Client: The target is a YdhG-like domain-containing protein from Bacilli: MDVLETYLTSIEDPVKQEKLRALFAAITKKFPDLVPVIKWNQPMFTAHETFIIGFSVSKPHFSVSPETKCLEQFADAIEKAGYSHTDNIFRIKWTEPIDQALIEDMIAFNLKDKAEMTRFWR

The starting binder is a nanobody, numbered sequentially along its chain: QLQLVESGGGLVQAGGSLRLSCTASGSTKWMGWFRQGPGKEREFVASINLVGGSIYYVDSVKGRFTISRDNAKNTLYLQMNSLKSEDTAVYYCAASTDDEPVFFDHWGKGTRVTVSS

Predicted starting complex, target first:
Amino acid sequence: MDVLETYLTSIEDPVKQEKLRALFAAITKKFPDLVPVIKWNQPMFTAHETFIIGFSVSKPHFSVSPETKCLEQFADAIEKAGYSHTDNIFRIKWTEPIDQALIEDMIAFNLKDKAEMTRFWR
Amino acid sequence: QLQLVESGGGLVQAGGSLRLSCTASGSTKWMGWFRQGPGKEREFVASINLVGGSIYYVDSVKGRFTISRDNAKNTLYLQMNSLKSEDTAVYYCAASTDDEPVFFDHWGKGTRVTVSS
């Protein structure tokens, strides 16, 4: 959480900051072996030096990048949650509830699917 | 729809240089380069913010590659110096029209760079 706190404190809106802090804390608690990093000024969770899931922030939403293969696997669940998406990311408006179970399922999928991965990107 | 067209790929000897270009058909906020080597997944190379001018590089290219942008021509450049065989890849231009600094959602078709020993 230490490296993530530096990123979180850079978010000016305290409501947005706390919403992401709660999400990152929940991820860390459920998956204690994940290693949080800041790469290219973006918060990411990694396992055995491989990318598992990443986040970015903008004014109307934050974006979640679980890599294309995972996003395709969960496309129906993303749409059912009401989130817009591209091939690479989905977006959660700050006014929308975070489907934490969905994000946790994506992390679990990537941990299993990338268990043998030896490079950062899939 | 936003279109990104890369050019400048080719065959070059190790230690040599090559300059890639990417022309965007519309406004962008972030642009960058990714590459995909033989049998590998697509990986981040470099990105640049159009407004603030922030620049990021993957560690393996720092000091060798330079990303730049000509806003008047809506064109992104990647100057690649001291090329190594491990730089062999298809290089993709990428962009975000939203304020999405790293996880881009618009992609070009790619330009091939082959570095020979």
């Amino acid at each position: 959480m230490d490296v993530l706190e530096t990123y979180l404190t850079s978010i000016e809106d305290p409501v947005k900051q706390e919403k992401l802090r709660a999400l990152f804390a929940a991820i860390t608690k459920k998956f204690p072996d994940l290693v949080p990093v800041i790469k290219w000024n973006q918060p990411m969770f990694t396992a055995h030096e491989t990318f598992i899931i990443g986040f970015s922030v903008s004014k109307p939403h934050f974006s979640v990048s679980p890599e294309t293969k995972c996003l395709e696997q969960f496309a129906d669940a993303i749409e059912k949650a009401g989130y817009s998406h591209t091939d690479n990311i989905f977006r959660i408006k700050w006014t929308e509830p975070i489907d934490q179970a969905l994000i946790e399922d994506m992390i679990a999928f990537n941990l299993k699917d990338k268990a043998e991965m030896t490079r950062f990107w899939r | 729809q936003l279109q990104l067209v890369e050019s400048g790929g080719g065959l070059v000897q190790a230690g040599g240089s090559l300059r890639l270009s990417c022309t965007a058909s519309g406004s962008t906020k972030w642009m960058g380069w990714f590459r995909q080597g033989p049998g590998k997944e697509r990986e981040f190379v470099a990105s640049i913010n159009l407004v603030g001018g922030s620049i990021y590089y993957v560690d393996s290219v720092k000091g060798r590659f330079t990303i730049s942008r000509d806003n008047a021509k809506n064109t992104l450049y990647l100057q690649m110096n001291s090329l190594k065989s491990e730089d062999t890849a298809v290089y993709y231009c990428a962009a975000s029209t939203d304020d999405e600094p790293v996880f881009f959602d618009h992609w070009g078709k790619g330009t091939r760079v082959t570095v020979s020993s």

Where do they meet?

Consultant: All structures and binding effects here are computed predictions, not experimental findings. The nanobody's CDR3 loop lies across target strands and their adjoining loops. Binder F103 sits against the strands, while P101 and V102 touch target Q42. Binder E100 hydrogen-bonds to target serines, and binder D98 and D105 form salt bridges with target R91. Outside CDR3, binder E41, F44 and Y56 rest against target R119, W40 and N41, respectively.

Client: What does E100→D do?

Consultant: It ranks lower than the start. Binder E100 hydrogen-bonds to target S56 and S63. Aspartate keeps the charge on a shorter side chain, but this design has no reliable pose, so charge alone seems insufficient.

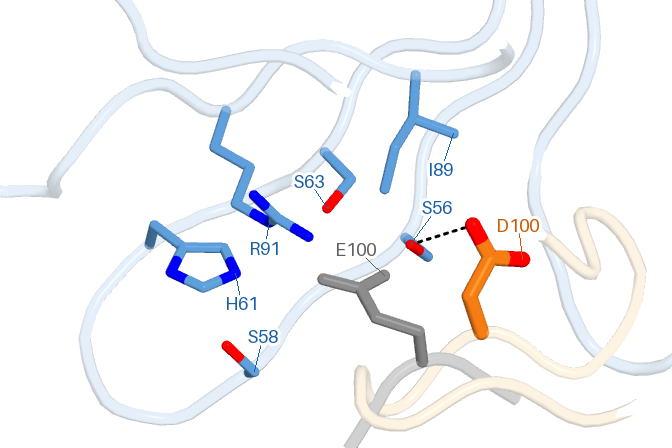
E100→D near target S56, S63 and R91, with the old side chain gray, the new one orange and target residues blue. In every panel, a dashed line is a polar contact in that particular model; some don't hold up in repeat predictions, and the text doesn't count them.

Client: What about V102→Q + F103→M?

Consultant: Predicted binding is weaker. Binder V102 lies against target W40 and Q42, and F103 against a patch including target M44 and F51. Adding polarity and removing a ring may loosen that packing, though the new contacts are uncertain.

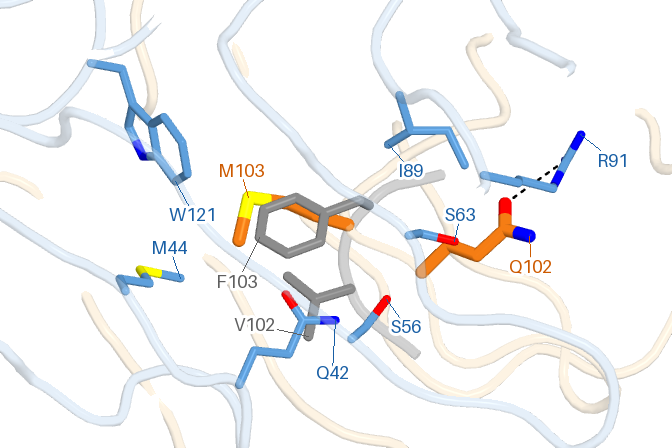
V102→Q + F103→M beside target Q42, M44 and W121.

Client: And E100→P + V102→I?

Consultant: The pair is predicted to be harmful. Proline cannot make glutamate's hydrogen bonds to the target serines and restricts the backbone, while isoleucine adds bulk where valine meets target Q42. No dependable placement emerges, and either change could be responsible.

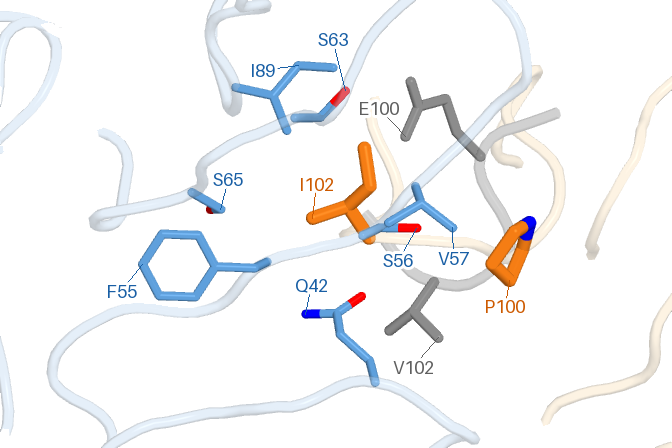
E100→P + V102→I with target Q42, S56 and S63.

Client: How does F103→V fare?

Consultant: It ranks lower. The binder's phenylalanine spans target Q42, M44, F51, G54, F55 and S65. Valine is also hydrophobic but probably too short to cover that surface, and its contacts are unresolved.

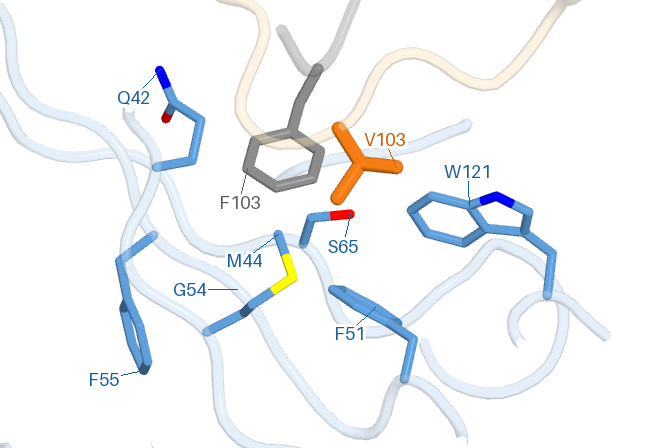
F103→V near target M44, F51 and F55.

Client: And a larger ring, F103→W?

Consultant: That is expected to be a weaker binder, with no trustworthy pose. Tryptophan offers more aromatic surface, but the patch around target G54 and F55 may suit the shape of phenylalanine more closely.

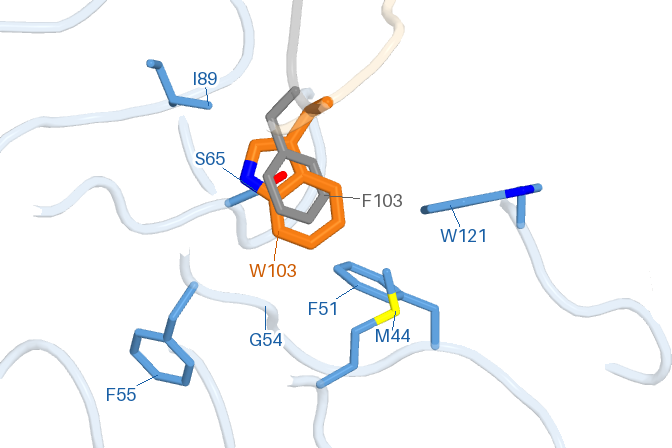
F103→W beside target F51, G54 and F55.

Client: What happens with P101→S + V102→I?

Consultant: Together they are predicted to be damaging. Both original binder residues touch target Q42, and their replacements cannot be placed reliably. Losing proline may relax a useful bend in the loop, but this design does not isolate that effect.

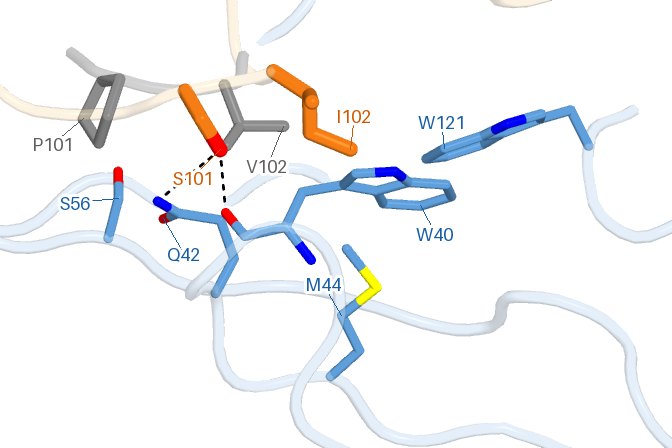
P101→S + V102→I with target W40 and Q42.

Client: How about F103→Y + D105→Q?

Consultant: This design ranks lower. Tyrosine adds a hydroxyl to the ring lying on the target strands. Binder D105 touches target T86 and pairs with R91, a salt bridge that neutral glutamine cannot form. Either could matter, and the resulting pose is uncertain.

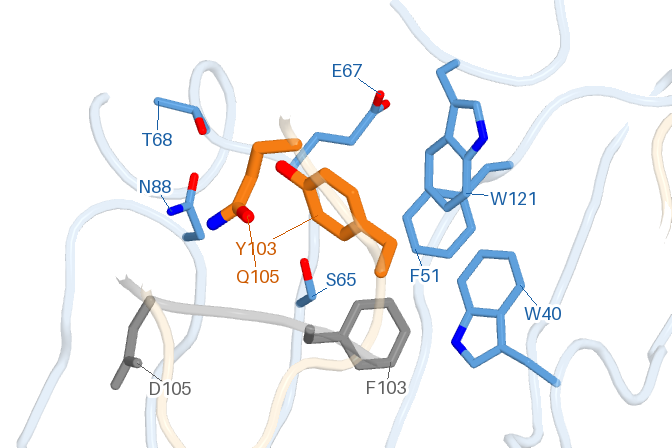
F103→Y + D105→Q near target F51, S65 and N88.

Client: What about E100→G + P101→G?

Consultant: Predicted binding is weaker, with no settled arrangement. The binder gives up the side chains that bond to target S56 and S63 and rest on Q42. Consecutive glycines also add flexibility, which may make the loop costlier to order.

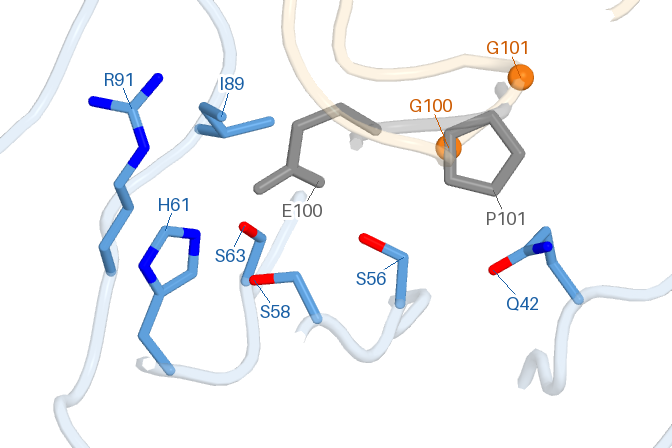
E100→G + P101→G laid onto the earlier design's pose, near target Q42, S56 and S63.

Client: And F103→M by itself?

Consultant: It is predicted to be harmful even with binder V102 intact. Methionine's contacts are unclear, but a flexible chain plausibly covers target M44, F51 and F55 less well than a flat ring.

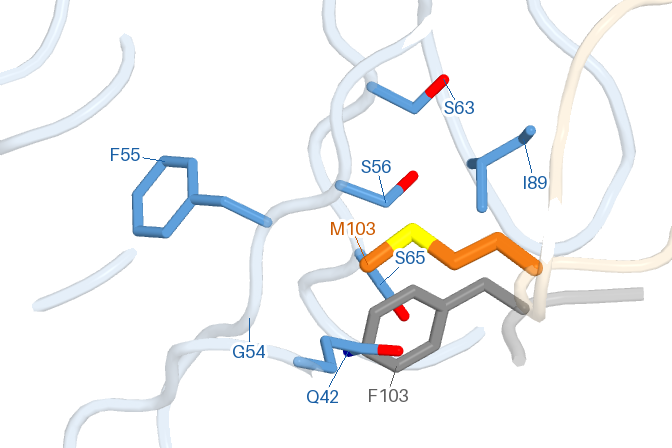
F103→M beside target Q42, G54 and F55.

Client: What does F104→W do?

Consultant: It ranks lower and lacks a reliable pose. Binder F104 has a backbone hydrogen bond with target N88, which tryptophan could in principle keep, so the contacts do not explain this result.

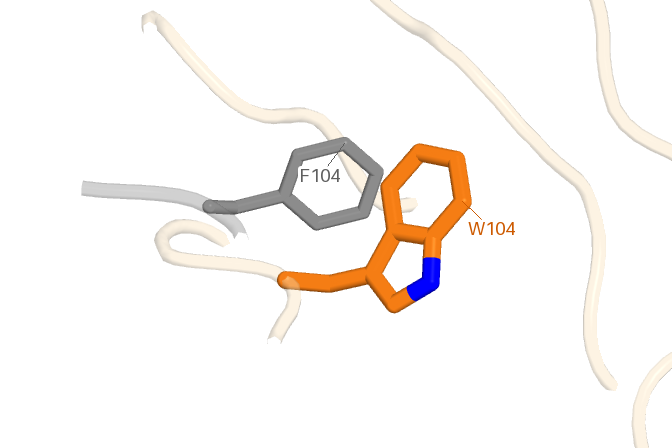
F104→W, with no target residue close enough to be drawn.

Client: How does E100→H + V102→L compare?

Consultant: The expectation is a weaker binder. Histidine puts a ring where glutamate bonds to the target serines, and leucine reshapes the side chain facing target W40 and Q42. Crowding is possible, but the modelled placement is too doubtful to tell.

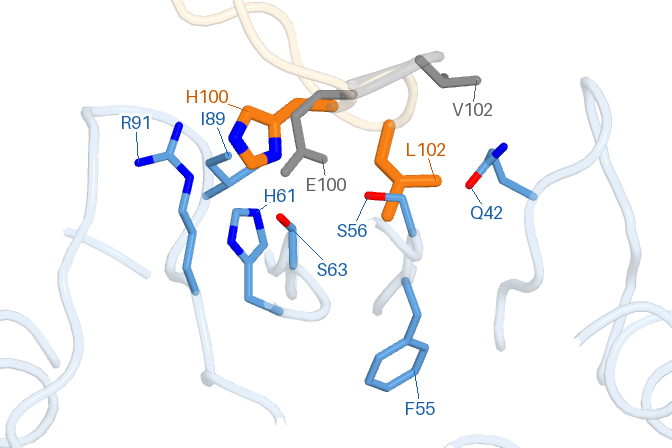
E100→H + V102→L laid onto the earlier design's pose, near target Q42, S56 and S63.

Client: And E100→M?

Consultant: That is predicted to be damaging. Methionine has roughly glutamate's length without the oxygens that bond to target S56 and S63. Its position is unresolved, though a long, greasy side chain seems ill suited to this polar spot.

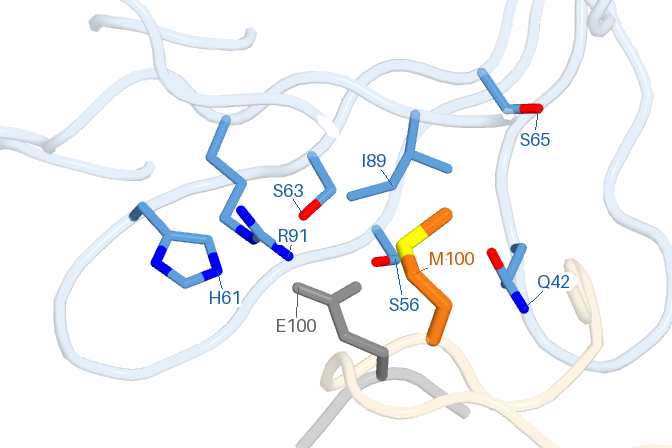
E100→M with target S56, H61 and S63.

Client: What about V102→F + F103→I?

Consultant: It ranks lower. The ring effectively moves one position along the binder, putting bulk beside target W40 and Q42 and leaving less to cover the strands. That may spoil both fits, although the new contacts cannot be assigned.

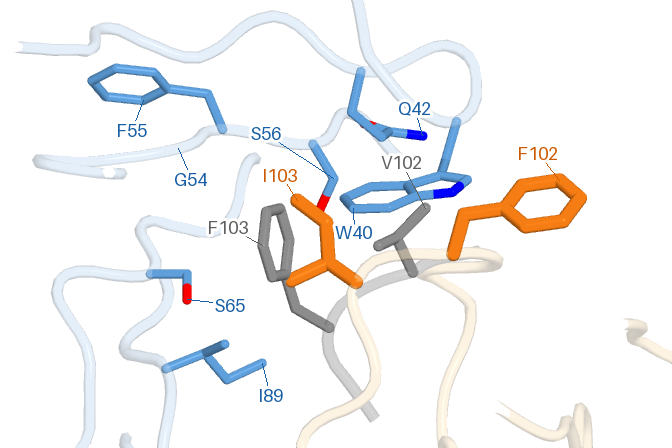
V102→F + F103→I near target W40, Q42 and F55.

Client: And E100→D + F103→H?

Consultant: Predicted binding is weaker, so the start remains the best design so far. Aspartate, facing the target serines, already ranks lower alone, and histidine offers target M44 and F51 a smaller, more polar ring. No convincing pose results, and histidine's own share is unknown.

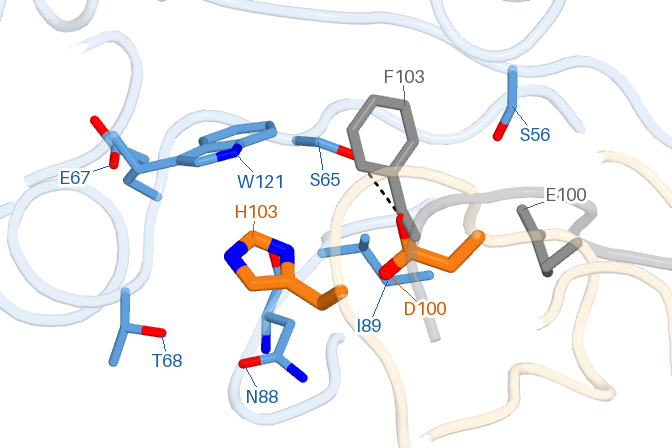
E100→D + F103→H beside target S56, S65 and W121.

Client: What does E100→S do?

Consultant: It ranks far higher and becomes the best design so far. Serine gives up glutamate's hydrogen bonds to target S56 and S63 and only grazes Q42 and S56. The gains lie elsewhere: binder R42 forms a salt bridge with target D87, binder F44 meets target W121, and binder D98 hydrogen-bonds to target H61. Meanwhile, binder Y56 leaves target N41, and binder D105 leaves target T86.

A small, neutral, polar residue may let the whole nanobody settle differently, in a way that charged aspartate and long methionine do not. Glycine and proline appear only alongside other changes, so they say little about size alone.

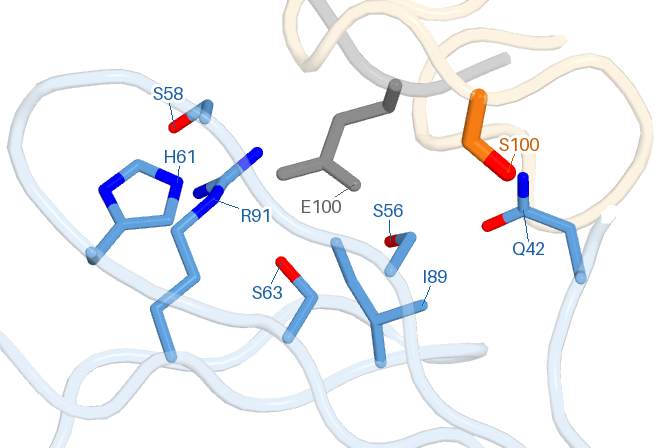
E100→S with target Q42, S56, H61 and S63.

Client: With S100 carried forward, what about Y56→W + D98→N?

Consultant: Predicted binding is far weaker than with E100→S alone, and neither change is kept. In the best design so far, binder Y56 rests on target W40, while binder D98 hydrogen-bonds to target H61 and S63 and pairs with R91. Asparagine removes the charge from that network, and tryptophan may crowd target W40. With no credible pose, their effects cannot be separated.

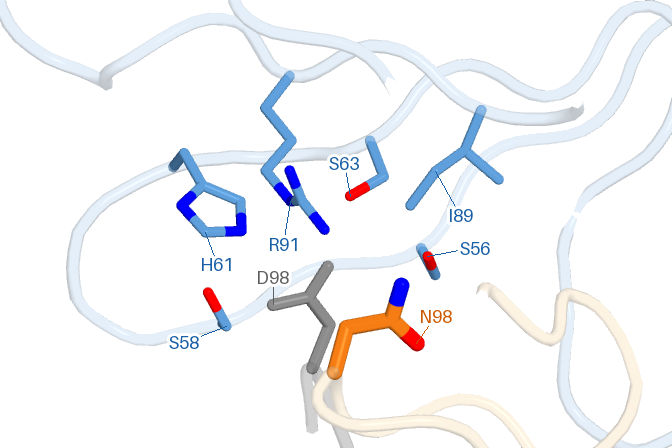
D98→N near target H61, S63 and R91.

Client: And Y56→F + F104→P, also with S100?

Consultant: This is expected to be a far stronger binder than the best design so far, and both changes are kept. Without the hydroxyl, binder F56 still lies against target W40 and also reaches N41. Binder P104 retains the backbone hydrogen bond with target N88 and may stiffen the loop in a useful shape.

Nearby, binder D99 gains a backbone-to-backbone hydrogen bond with target V57, binder D98 touches target S58, and binder P101 meets target W40. Binder D98 loses its salt bridge to target R91, and binder V102 its contact with target W121. Neither change can take the credit alone.

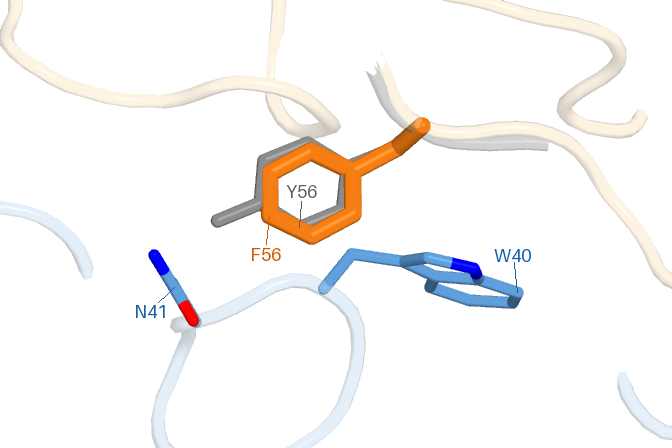
Y56→F beside target W40 and N41.

Client: Which design ranks highest overall?

Consultant: The one with Y56→F + E100→S + F104→P, which ranks far higher than the start and has a confidently predicted interface: QLQLVESGGGLVQAGGSLRLSCTASGSTKWMGWFRQGPGKEREFVASINLVGGSIFYVDSVKGRFTISRDNAKNTLYLQMNSLKSEDTAVYYCAASTDDSPVFPDHWGKGTRVTVSS

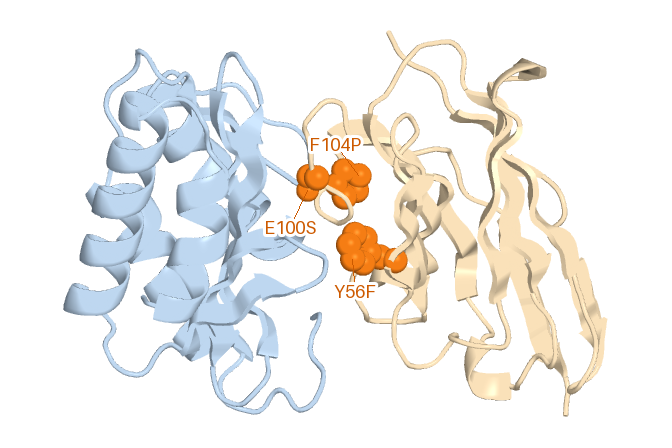
The whole final complex, with the target pale blue, the binder pale orange and side chains that differ from the start as orange spheres.

Client: So what does this target want from a binder?

Consultant: The predictions favor a hydrophobic center with polar contacts around it. Binder F103 covers the strand surface around target M44, F51 and F55 and reaches W121. The compact binder residues P101 and V102 lie against target W40 and Q42, and the binder's aromatic F44 and F56 also gather on target W40.

Around that center, binder D98 hydrogen-bonds to target S56, H61 and S63, while binder D105 and R42 form salt bridges with target R91 and D87, respectively. Backbone hydrogen bonds link binder D99 to target V57 and binder P104 to target N88. The framework contributes too, with binder E41 bonding to the backbone of target T68, K69 and R122.

The clearest single preference is for a small, neutral serine at binder position 100, even though it makes little contact itself. Binder F56 and P104 are favored as a pair. The predictions argue against aspartate or methionine at 100, valine, methionine or tryptophan at 103, tryptophan at 104, and Y56→W + D98→N. Replacements at 101, 102 and 105 appear only in pairs, all ranking lower, so keeping proline, valine and aspartate there is the cautious choice.